# Pairing a Strand and Docking a Helix on an Sm Domain

The target is an Sm domain-containing protein from Hadesarchaea archaeon, and the sequence below may be one domain of it. Proteins of this fold commonly assemble into rings, and many bind RNA. The binder is a minibinder of 75 residues.

Target sequence: MVEVPGLEERVGSPIRVFSKDGREIRGTLRSCDEHQNLVLEGAEEYSDQKLLRRHALLFLKGGNIRVIEV

Starting design: DSKNYLEFDVEKLSPGEFLVRVYAAKELLKKLDFNKIDFNSVVPLGEGITLVKAPPSATAEDVAKKVLKYLESIQ

A model of the two together, with the target as the first chain:
Amino acid sequence: MVEVPGLEERVGSPIRVFSKDGREIRGTLRSCDEHQNLVLEGAEEYSDQKLLRRHALLFLKGGNIRVIEV
Amino acid sequence: DSKNYLEFDVEKLSPGEFLVRVYAAKELLKKLDFNKIDFNSVVPLGEGITLVKAPPSATAEDVAKKVLKYLESIQ
Repeated sequence: MVEVPGLEERVGSPIRVFSKDGREIRGTLRSCDEHQNLVLEGAEEYSDQKLLRRHALLFLKGGNIRVIEV
Repeated sequence: DSKNYLEFDVEKLSPGEFLVRVYAAKELLKKLDFNKIDFNSVVPLGEGITLVKAPPSATAEDVAKKVLKYLESIQ
């Protein structure tokens, strides 16, 4: 599980999430919790630089996350 | 860790009508029972996808909060 200090200060801002399975997910951070579970608005999910899915509202479990870029 | 893998999305189709997609390991998907969540009605569509009816005023965030609370209760 990856810890990002001050992540709650980024609510409302675009972020990039790199999952442990190699996907990159971009979206506006809507909420986060103490376990770094995230809710992303307008999320776009990429694998091998190709768009896989778009999500209006996507929940990600913190255990799936390798890196968060803010 | 496959038992920590959990994602879901919520898409509003129309007032009070939402599509919820859960992305998780097969074992977790088998445990899902959306009838236990406080929604007006649910229709399982297979492969972790559920059609959810909620009050017309409900937002996708309202639906997501209920789904999250349920998923936390069964882990």

In its modelled pose, the starting design lays its first strand along the target strand containing Leu57 to Leu60. Binder Phe8 and Val10 make backbone hydrogen bonds with target Phe59 and Leu57. Between them, Asp9 hydrogen-bonds to His55 and packs on His55 and Leu58, while Glu7 forms a salt bridge with Arg23. Leu6, in the preceding loop, rests on Lys61. The second helix adds Glu61, salt-bridged to Arg30, and Leu68, packed against Phe59. Tyr23, on the second strand, lies against His55.

Structures and outcomes alike are computed here, from predicted interfaces and the scores given to them; nobody has measured binding.

Each mutant is built on the best design so far and compared with it.

## Glutamate 7 to lysine, aspartate 9 to lysine

Together, glutamate 7 to lysine and aspartate 9 to lysine are expected to weaken binding greatly, so the starting design remains the best so far. Both residues sit on the first strand, where Glu7 pairs with target Arg23 and Asp9 hydrogen-bonds to His55. The mutant yields no dependable interface model, so its new contacts cannot be read. A lysine facing Arg23 would set like charges together, a plausible cause of trouble, though the two substitutions are not separated.

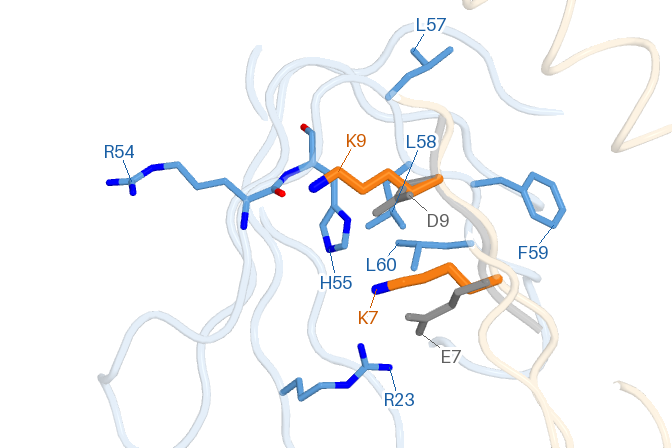
Glutamate 7 to lysine and aspartate 9 to lysine, with the mutant laid onto the earlier design's pose: old side chains gray, new ones orange, and target residues including Arg23, His55 and Leu58 blue. Throughout, dashed lines are the polar contacts of just the one model drawn; some don't hold up in repeat predictions, and the text doesn't count them.

## Glutamate 61 to arginine

The binder bearing glutamate 61 to arginine is predicted to engage the target less tightly than the best design so far, which is kept. Glu61 lies on the second helix and forms a salt bridge with target Arg30. Arginine reverses the charge, and the interface is no longer modelled with confidence. The likely reason is repulsion between two positively charged side chains.

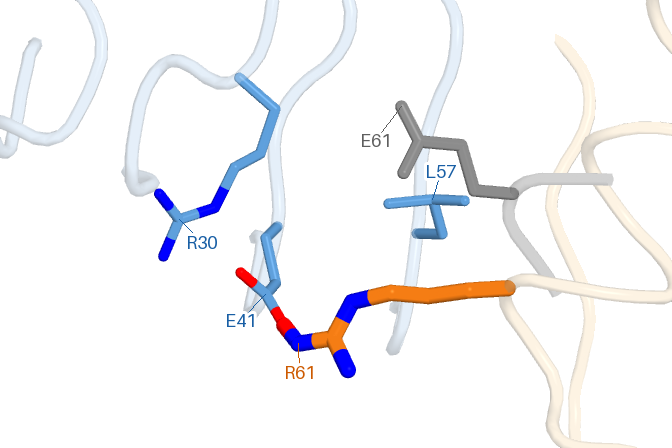
Glutamate 61 to arginine on the second helix, shown with target Arg30, Glu41 and Leu57.

## Phenylalanine 8 to methionine, aspartate 9 to serine

According to the prediction, phenylalanine 8 to methionine with aspartate 9 to serine makes the binder much worse at holding the target, and neither substitution is carried forward. On the first strand, Phe8 packs on target Phe59 and pairs with it through the backbone, while Asp9 hydrogen-bonds to His55. No reliable pose emerges for the mutant. Methionine keeps a hydrophobic side chain but loses the aromatic ring, which may matter beside Phe59; serine gives up a negative charge. The pair cannot show which change costs more.

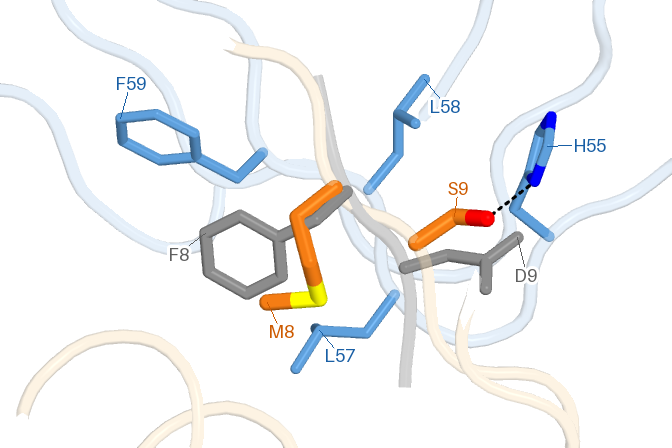
Phenylalanine 8 to methionine and aspartate 9 to serine, shown with target His55, Leu57, Leu58 and Phe59.

## Glutamate 7 to aspartate, tyrosine 23 to histidine

Under the variant combining glutamate 7 to aspartate with tyrosine 23 to histidine, interaction with the target is predicted to be strongly disfavoured, and the best design so far stands. Glu7 holds Arg23 in a salt bridge; Tyr23, on the second strand, packs on His55. The mutant's contacts cannot be modelled with confidence. Aspartate retains the negative charge on a shorter side chain, and histidine replaces tyrosine's larger aromatic surface. Either loss of reach or loss of surface could contribute, but the mutant does not tell them apart.

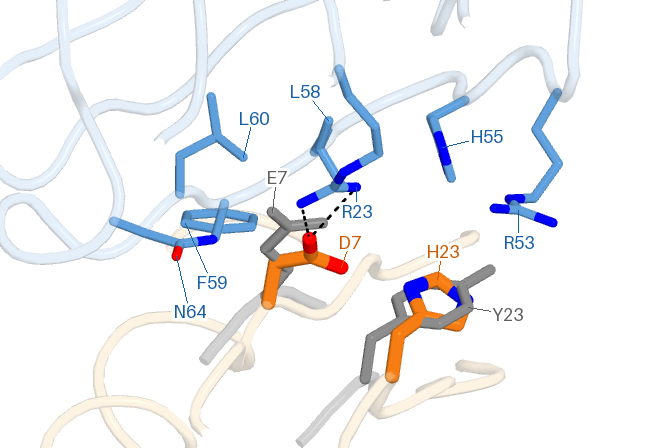
Glutamate 7 to aspartate and tyrosine 23 to histidine, shown with target residues including Arg23, Arg53 and His55.

## Aspartate 9 to glycine, alanine 64 to leucine

Should the binder carry aspartate 9 to glycine and alanine 64 to leucine, its affinity for the target is predicted to rise, and this mutant becomes the best design so far. Gly9 gives up the hydrogen bond to His55 and keeps only slight contact with His55, Leu57 and Leu58. On the second helix, Ala64 only grazes Leu57, whereas Leu64 packs on Val39 and Leu57. Glu7 also gains packing on Leu58, while Tyr23 loses its packing on His55. The larger hydrophobic side chain at 64 plausibly helps, but the gain belongs to the pair.

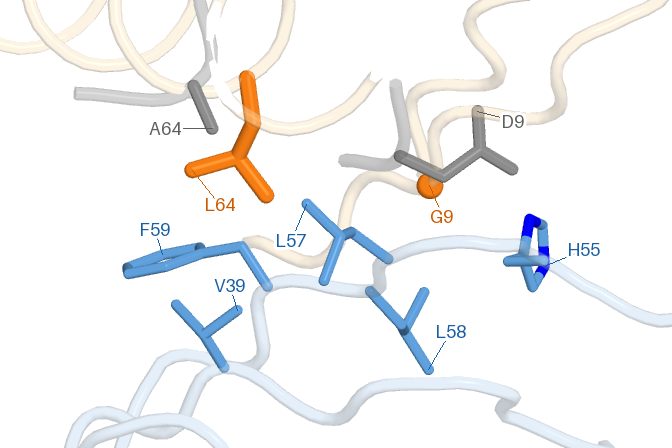
Aspartate 9 to glycine and alanine 64 to leucine, shown with target Val39, His55, Leu57, Leu58 and Phe59.

## Phenylalanine 8 to tyrosine, leucine 64 to alanine

Phenylalanine 8 to tyrosine and leucine 64 to alanine are together expected to weaken binding greatly; the best design so far keeps Phe8 and Leu64. Phe8 packs on target Phe59, and Leu64 covers Val39 and Leu57. The mutant gives no trustworthy pose. Tyrosine preserves the aromatic ring but adds a polar hydroxyl, while alanine removes most of the hydrophobic surface at 64. Both changes could disturb a greasy contact area, and their shares remain unknown.

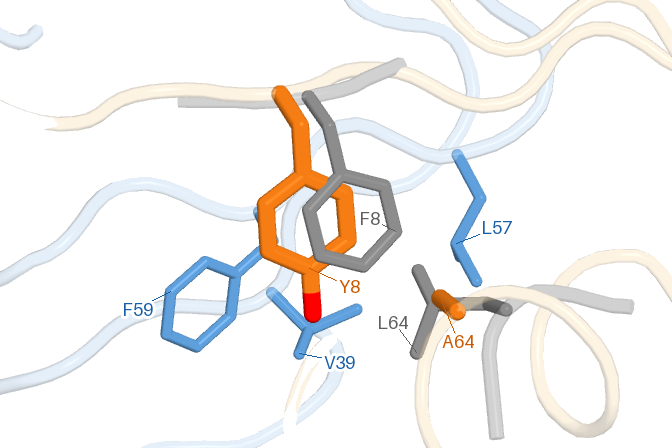
Phenylalanine 8 to tyrosine and leucine 64 to alanine, shown with target Val39, Leu57 and Phe59.

## Glutamate 61 to histidine

The binder bearing glutamate 61 to histidine is predicted to engage the target about as tightly as the best design so far does, so glutamate is retained. Glu61 makes a salt bridge with Arg30 and packs on Leu57. His61 loses the salt bridge but packs on both target residues. That packing may compensate, even though Arg21 elsewhere on the binder loses its contact with His55.

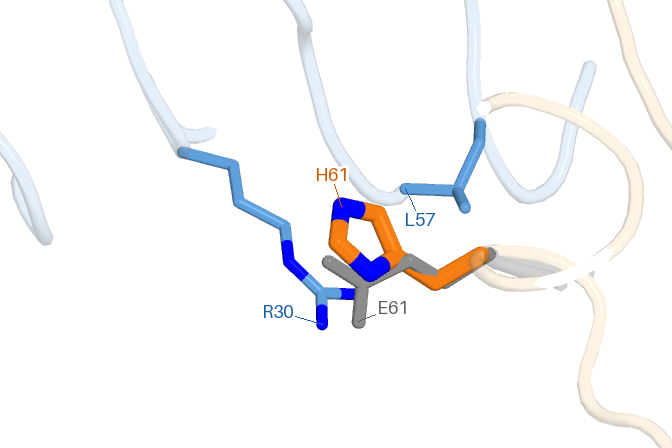
Glutamate 61 to histidine on the second helix, shown with target Arg30 and Leu57.

## Asparagine 4 to glycine, arginine 21 to lysine

According to the prediction, asparagine 4 to glycine with arginine 21 to lysine makes the binder no better or worse at holding the target, and the best design so far is unchanged. In the first loop, residue 4 only skims Lys61 and Asn64, before and after. Arg21, on the second strand, packs on His55 but lies near the like-charged Arg53; Lys21 makes no steady contact. Tyr23 takes up packing on His55, which may offset the loss.

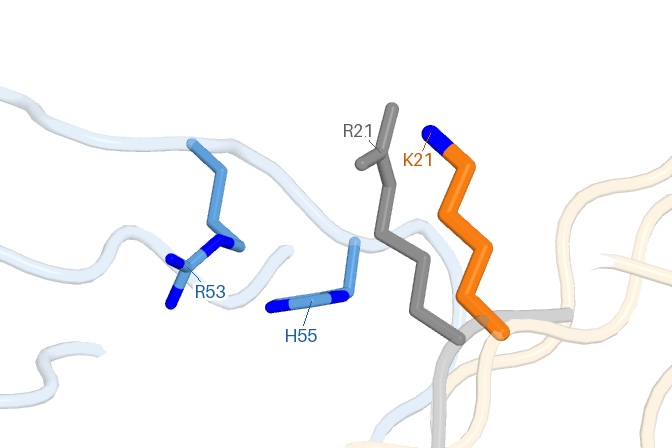
Arginine 21 to lysine on the second strand, shown with target Arg53 and His55.

## Leucine 6 to tyrosine

Under the leucine 6 to tyrosine variant, interaction with the target is predicted to be disfavoured, and Leu6 stays. This loop residue packs on Phe59 and Lys61, and its backbone hydrogen-bonds to Lys61 and Asn64. Tyr6 retains the packing but loses both backbone hydrogen bonds, while neighbouring Glu7 loses its packing on Leu58. The bulkier side chain seems to preserve its own contacts at the expense of the backbone's, a likely source of the weakening.

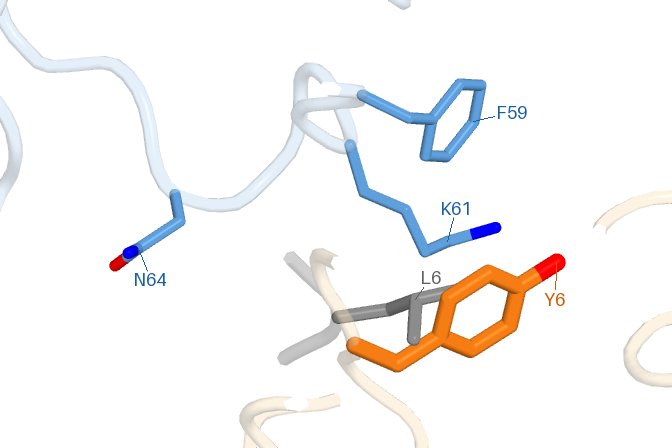
Leucine 6 to tyrosine in the loop before the first strand, shown with target Phe59, Lys61 and Asn64.

## Leucine 64 to valine

Should the binder carry leucine 64 to valine, its affinity for the target is predicted to fall, so leucine is kept. Leu64 packs on both Val39 and Leu57 from the second helix. Val64 still packs on Leu57 but no longer on Val39. Valine is hydrophobic too, but smaller, and probably cannot cover both target residues.

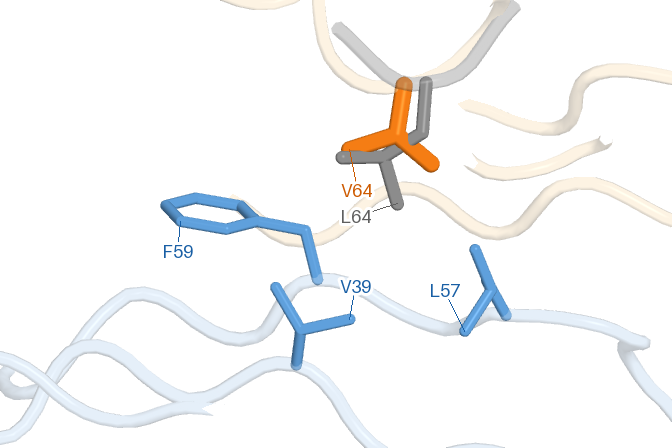
Leucine 64 to valine on the second helix, shown with target Val39, Leu57 and Phe59.

## Glutamate 7 to tryptophan

Glutamate 7 to tryptophan is expected to leave binding about as it is, and the best design so far retains Glu7. The substitution trades the salt bridge with Arg23 for a hydrogen bond to Asp21 and broad packing on Arg23, Ile25, Glu45, Leu58 and Leu60. It also removes the like-charge proximity to Glu45. Against these gains, Tyr5 loses a hydrogen bond to Arg23, and the backbone of Leu6 loses one to Asn64. The exchange appears balanced.

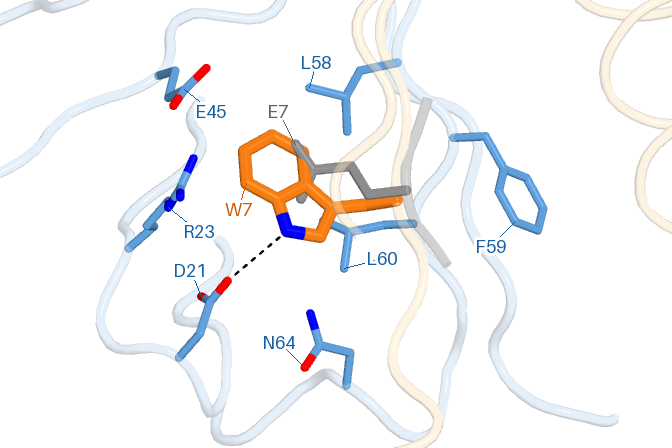
Glutamate 7 to tryptophan on the first strand, shown with target residues including Asp21, Arg23, Glu45, Leu58 and Leu60.

## Aspartate 1 to tyrosine, leucine 64 to tyrosine

The binder bearing aspartate 1 to tyrosine and leucine 64 to tyrosine is predicted to engage the target less tightly than the best design so far, which carries on unaltered. Asp1, near the chain's start, merely grazes Gly63; Tyr1 packs on and hydrogen-bonds to Asp21. Tyr64 packs on Val39 and Leu57 as Leu64 does, and adds Phe59, but Ala60 loses its packing on Leu57. The added contacts do not explain the decline. Tyrosine's polar hydroxyl may suit this hydrophobic patch poorly, though the substitution at position 1 could also contribute.

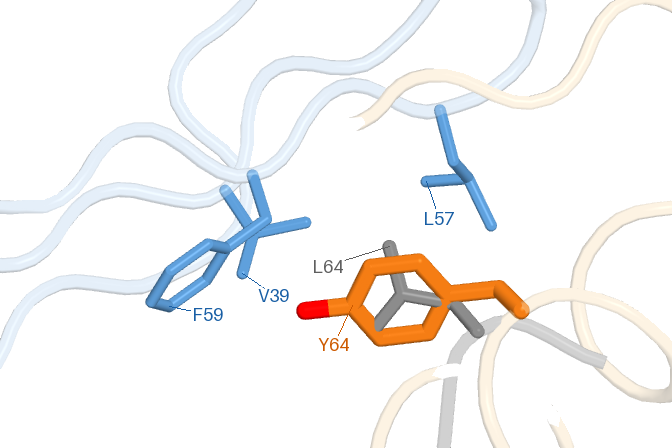
Leucine 64 to tyrosine on the second helix, shown with target Val39, Leu57 and Phe59.

## Leucine 64 to methionine

According to the prediction, leucine 64 to methionine makes the binder worse at holding the target, and Leu64 remains. Methionine keeps the packing on Val39 and Leu57 and extends it to Leu58 and Phe59. By contacts alone it looks at least as good as leucine, so they do not account for the result. Methionine's greater flexibility is one possible cost.

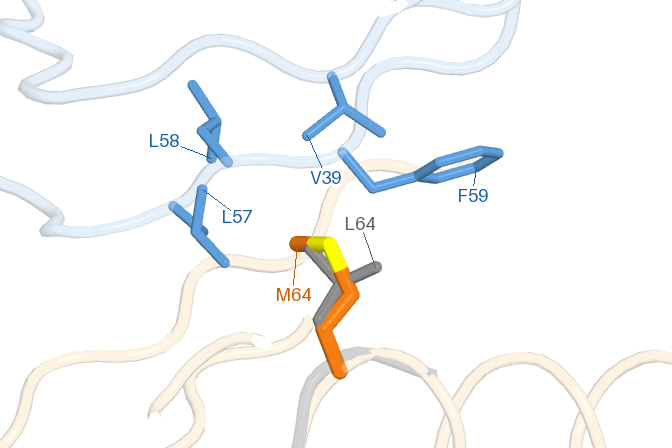
Leucine 64 to methionine on the second helix, shown with target Val39, Leu57, Leu58 and Phe59.

## Glutamate 11 to aspartate

Under the glutamate 11 to aspartate variant, interaction with the target is predicted to be strongly favoured, and the mutant becomes the best design so far. Glu11, on the first strand, only touches Arg54 and Ala56 lightly. Asp11 packs on His55, hydrogen-bonds to it, and uses its side chain to hydrogen-bond to the backbone of Ala56. Glu61 loses its packing on Leu57 in exchange. The charge is the same, so the shorter side chain probably makes the difference by placing it better for these polar contacts.

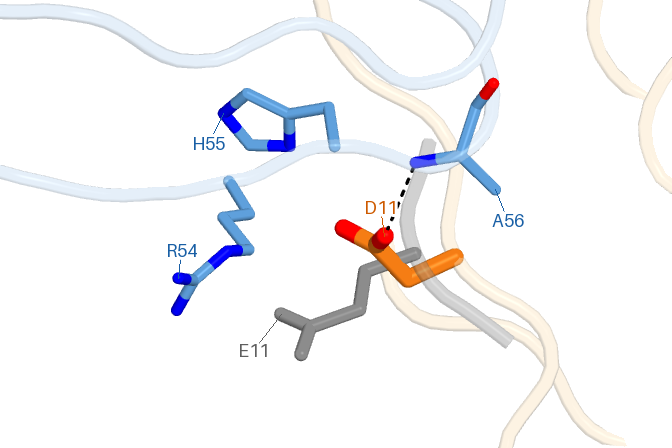
Glutamate 11 to aspartate on the first strand, shown with target Arg54, His55 and Ala56.

## Serine 2 to asparagine, threonine 50 to tyrosine

Should the binder carry serine 2 to asparagine and threonine 50 to tyrosine, its affinity for the target is predicted to hold about steady, and neither substitution is adopted. Residue 2 lies in the opening loop and residue 50 on the fourth strand; neither makes steady contact with the target, before or after. Arg21 no longer sits close to the like-charged Arg53, but this brings no visible benefit. With both sites away from the modelled contacts, a small effect is unsurprising.

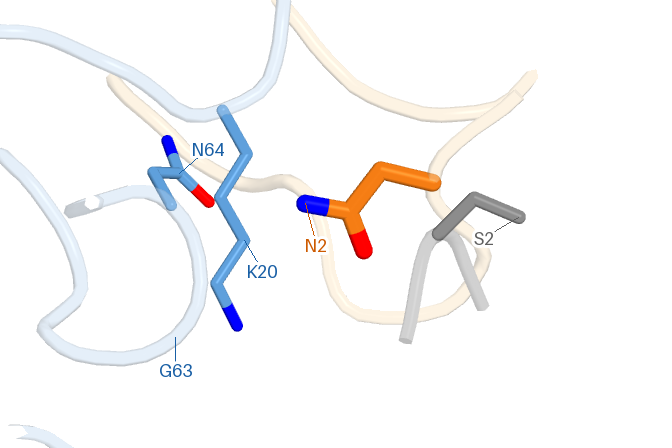
Serine 2 to asparagine in the opening loop, shown with target Lys20, Gly63 and Asn64.

## Aspartate 11 to glutamine, tyrosine 23 to tryptophan

Aspartate 11 to glutamine and tyrosine 23 to tryptophan are together expected to weaken binding greatly, so Asp11 and Tyr23 both stay. Gln11 loses the hydrogen bonds to His55 and to the backbone of Ala56, leaving only faint contact with Arg54 and Ala56. Trp23 packs on Arg53 and His55 but gives up tyrosine's hydrogen bonds to both. The shared theme is lost polar contact, a likely cause, although the two contributions cannot be divided.

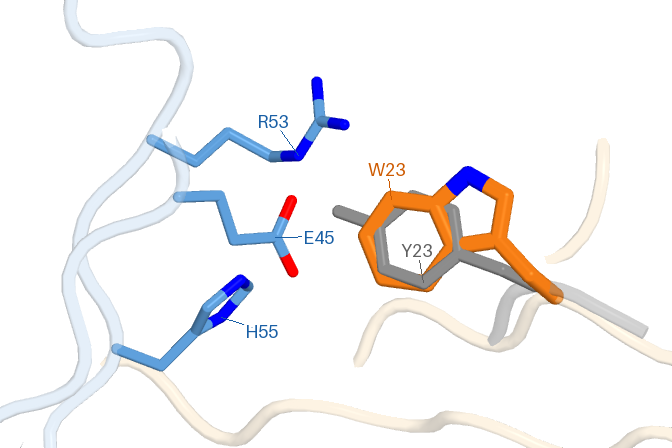
Tyrosine 23 to tryptophan on the second strand, shown with target Glu45, Arg53 and His55.

## Serine 2 to asparagine, lysine 12 to proline

The binder bearing serine 2 to asparagine and lysine 12 to proline is predicted to engage the target more tightly than the best design so far does, and it takes that place. Asn2 now brushes Gly63, and Pro12, at the first strand, brushes Ala56; neither original residue makes steady contact. Arg21 also moves out of the neighbourhood of Arg53. These changes are too slight to explain the gain, which belongs to the pair.

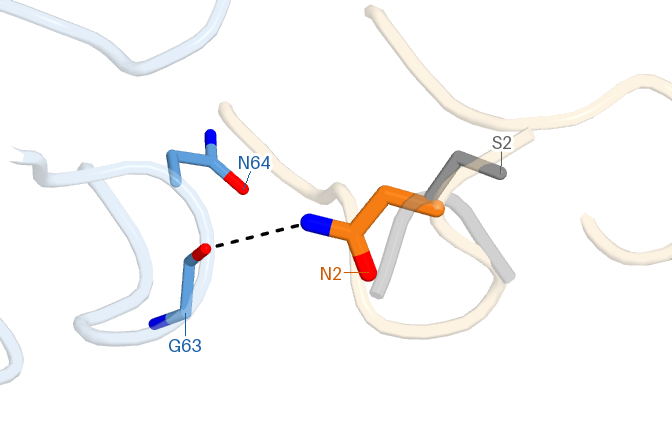
Serine 2 to asparagine in the opening loop, shown with target Gly63 and Asn64.

## The final design

The last mutant is the best overall, and its predicted binding is far better than that of the starting design. It carries Asn2, Gly9, Asp11, Pro12 and Leu64.

Final design: DNKNYLEFGVDPLSPGEFLVRVYAAKELLKKLDFNKIDFNSVVPLGEGITLVKAPPSATAEDVLKKVLKYLESIQ

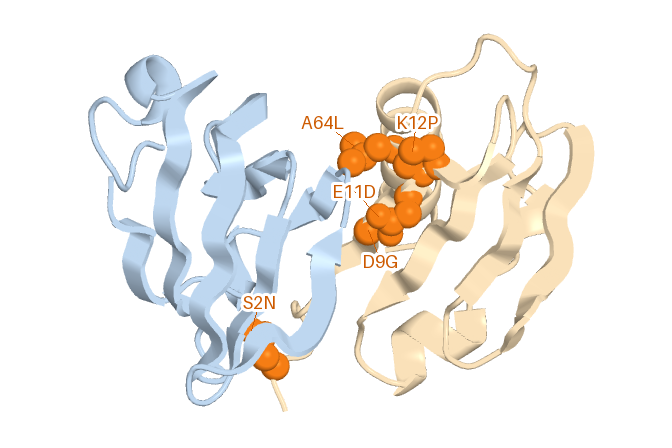
The whole final complex, target pale blue and binder pale orange, with the side chains that differ from the start as orange spheres.

## What this target wants from a binder

The predictions favor a first strand that pairs with the target through its backbone. Residues 6, 8 and 10 make those hydrogen bonds, to Lys61, Phe59 and Leu57. Leucine suits position 6, where tyrosine costs backbone contacts. Phenylalanine is the safest choice at 8: methionine and tyrosine both appear in much weaker mutants, though each has a partner substitution.

Beside Arg23, position 7 favors glutamate, but tryptophan does about as well by packing broadly. Lysine there is best avoided on charge grounds, and aspartate is doubtful; both were tried only in pairs. Position 9 tolerates glycine when leucine is at 64. Position 11 gives the clearest polar lesson: aspartate reaches His55 and the backbone of Ala56, while glutamate does not. Tyrosine at 23 complements it by contacting Arg53 and His55; its replacements by histidine and tryptophan fare badly, but never alone.

On the second helix, position 64 needs a hydrophobic side chain of the right size and shape. Leucine covers Val39 and Leu57; valine and methionine are both predicted to be worse, and tyrosine and alanine look unpromising in pairs. At 61, glutamate or histidine is acceptable near Arg30, but arginine is not. Ala60 and Leu68 complete the hydrophobic contact with Leu57 and Phe59.

The benefit of Asn2 with Pro12 is worth keeping as a pair, since Asn2 with Tyr50 brings no gain and the contacts offer no clear reason. Overall, the predictions favor matched hydrophobic packing, negative charge near the target's arginines, and a short acidic side chain at His55. They argue against added positive charge beside those arginines, and against judging a substitution by its number of contacts alone.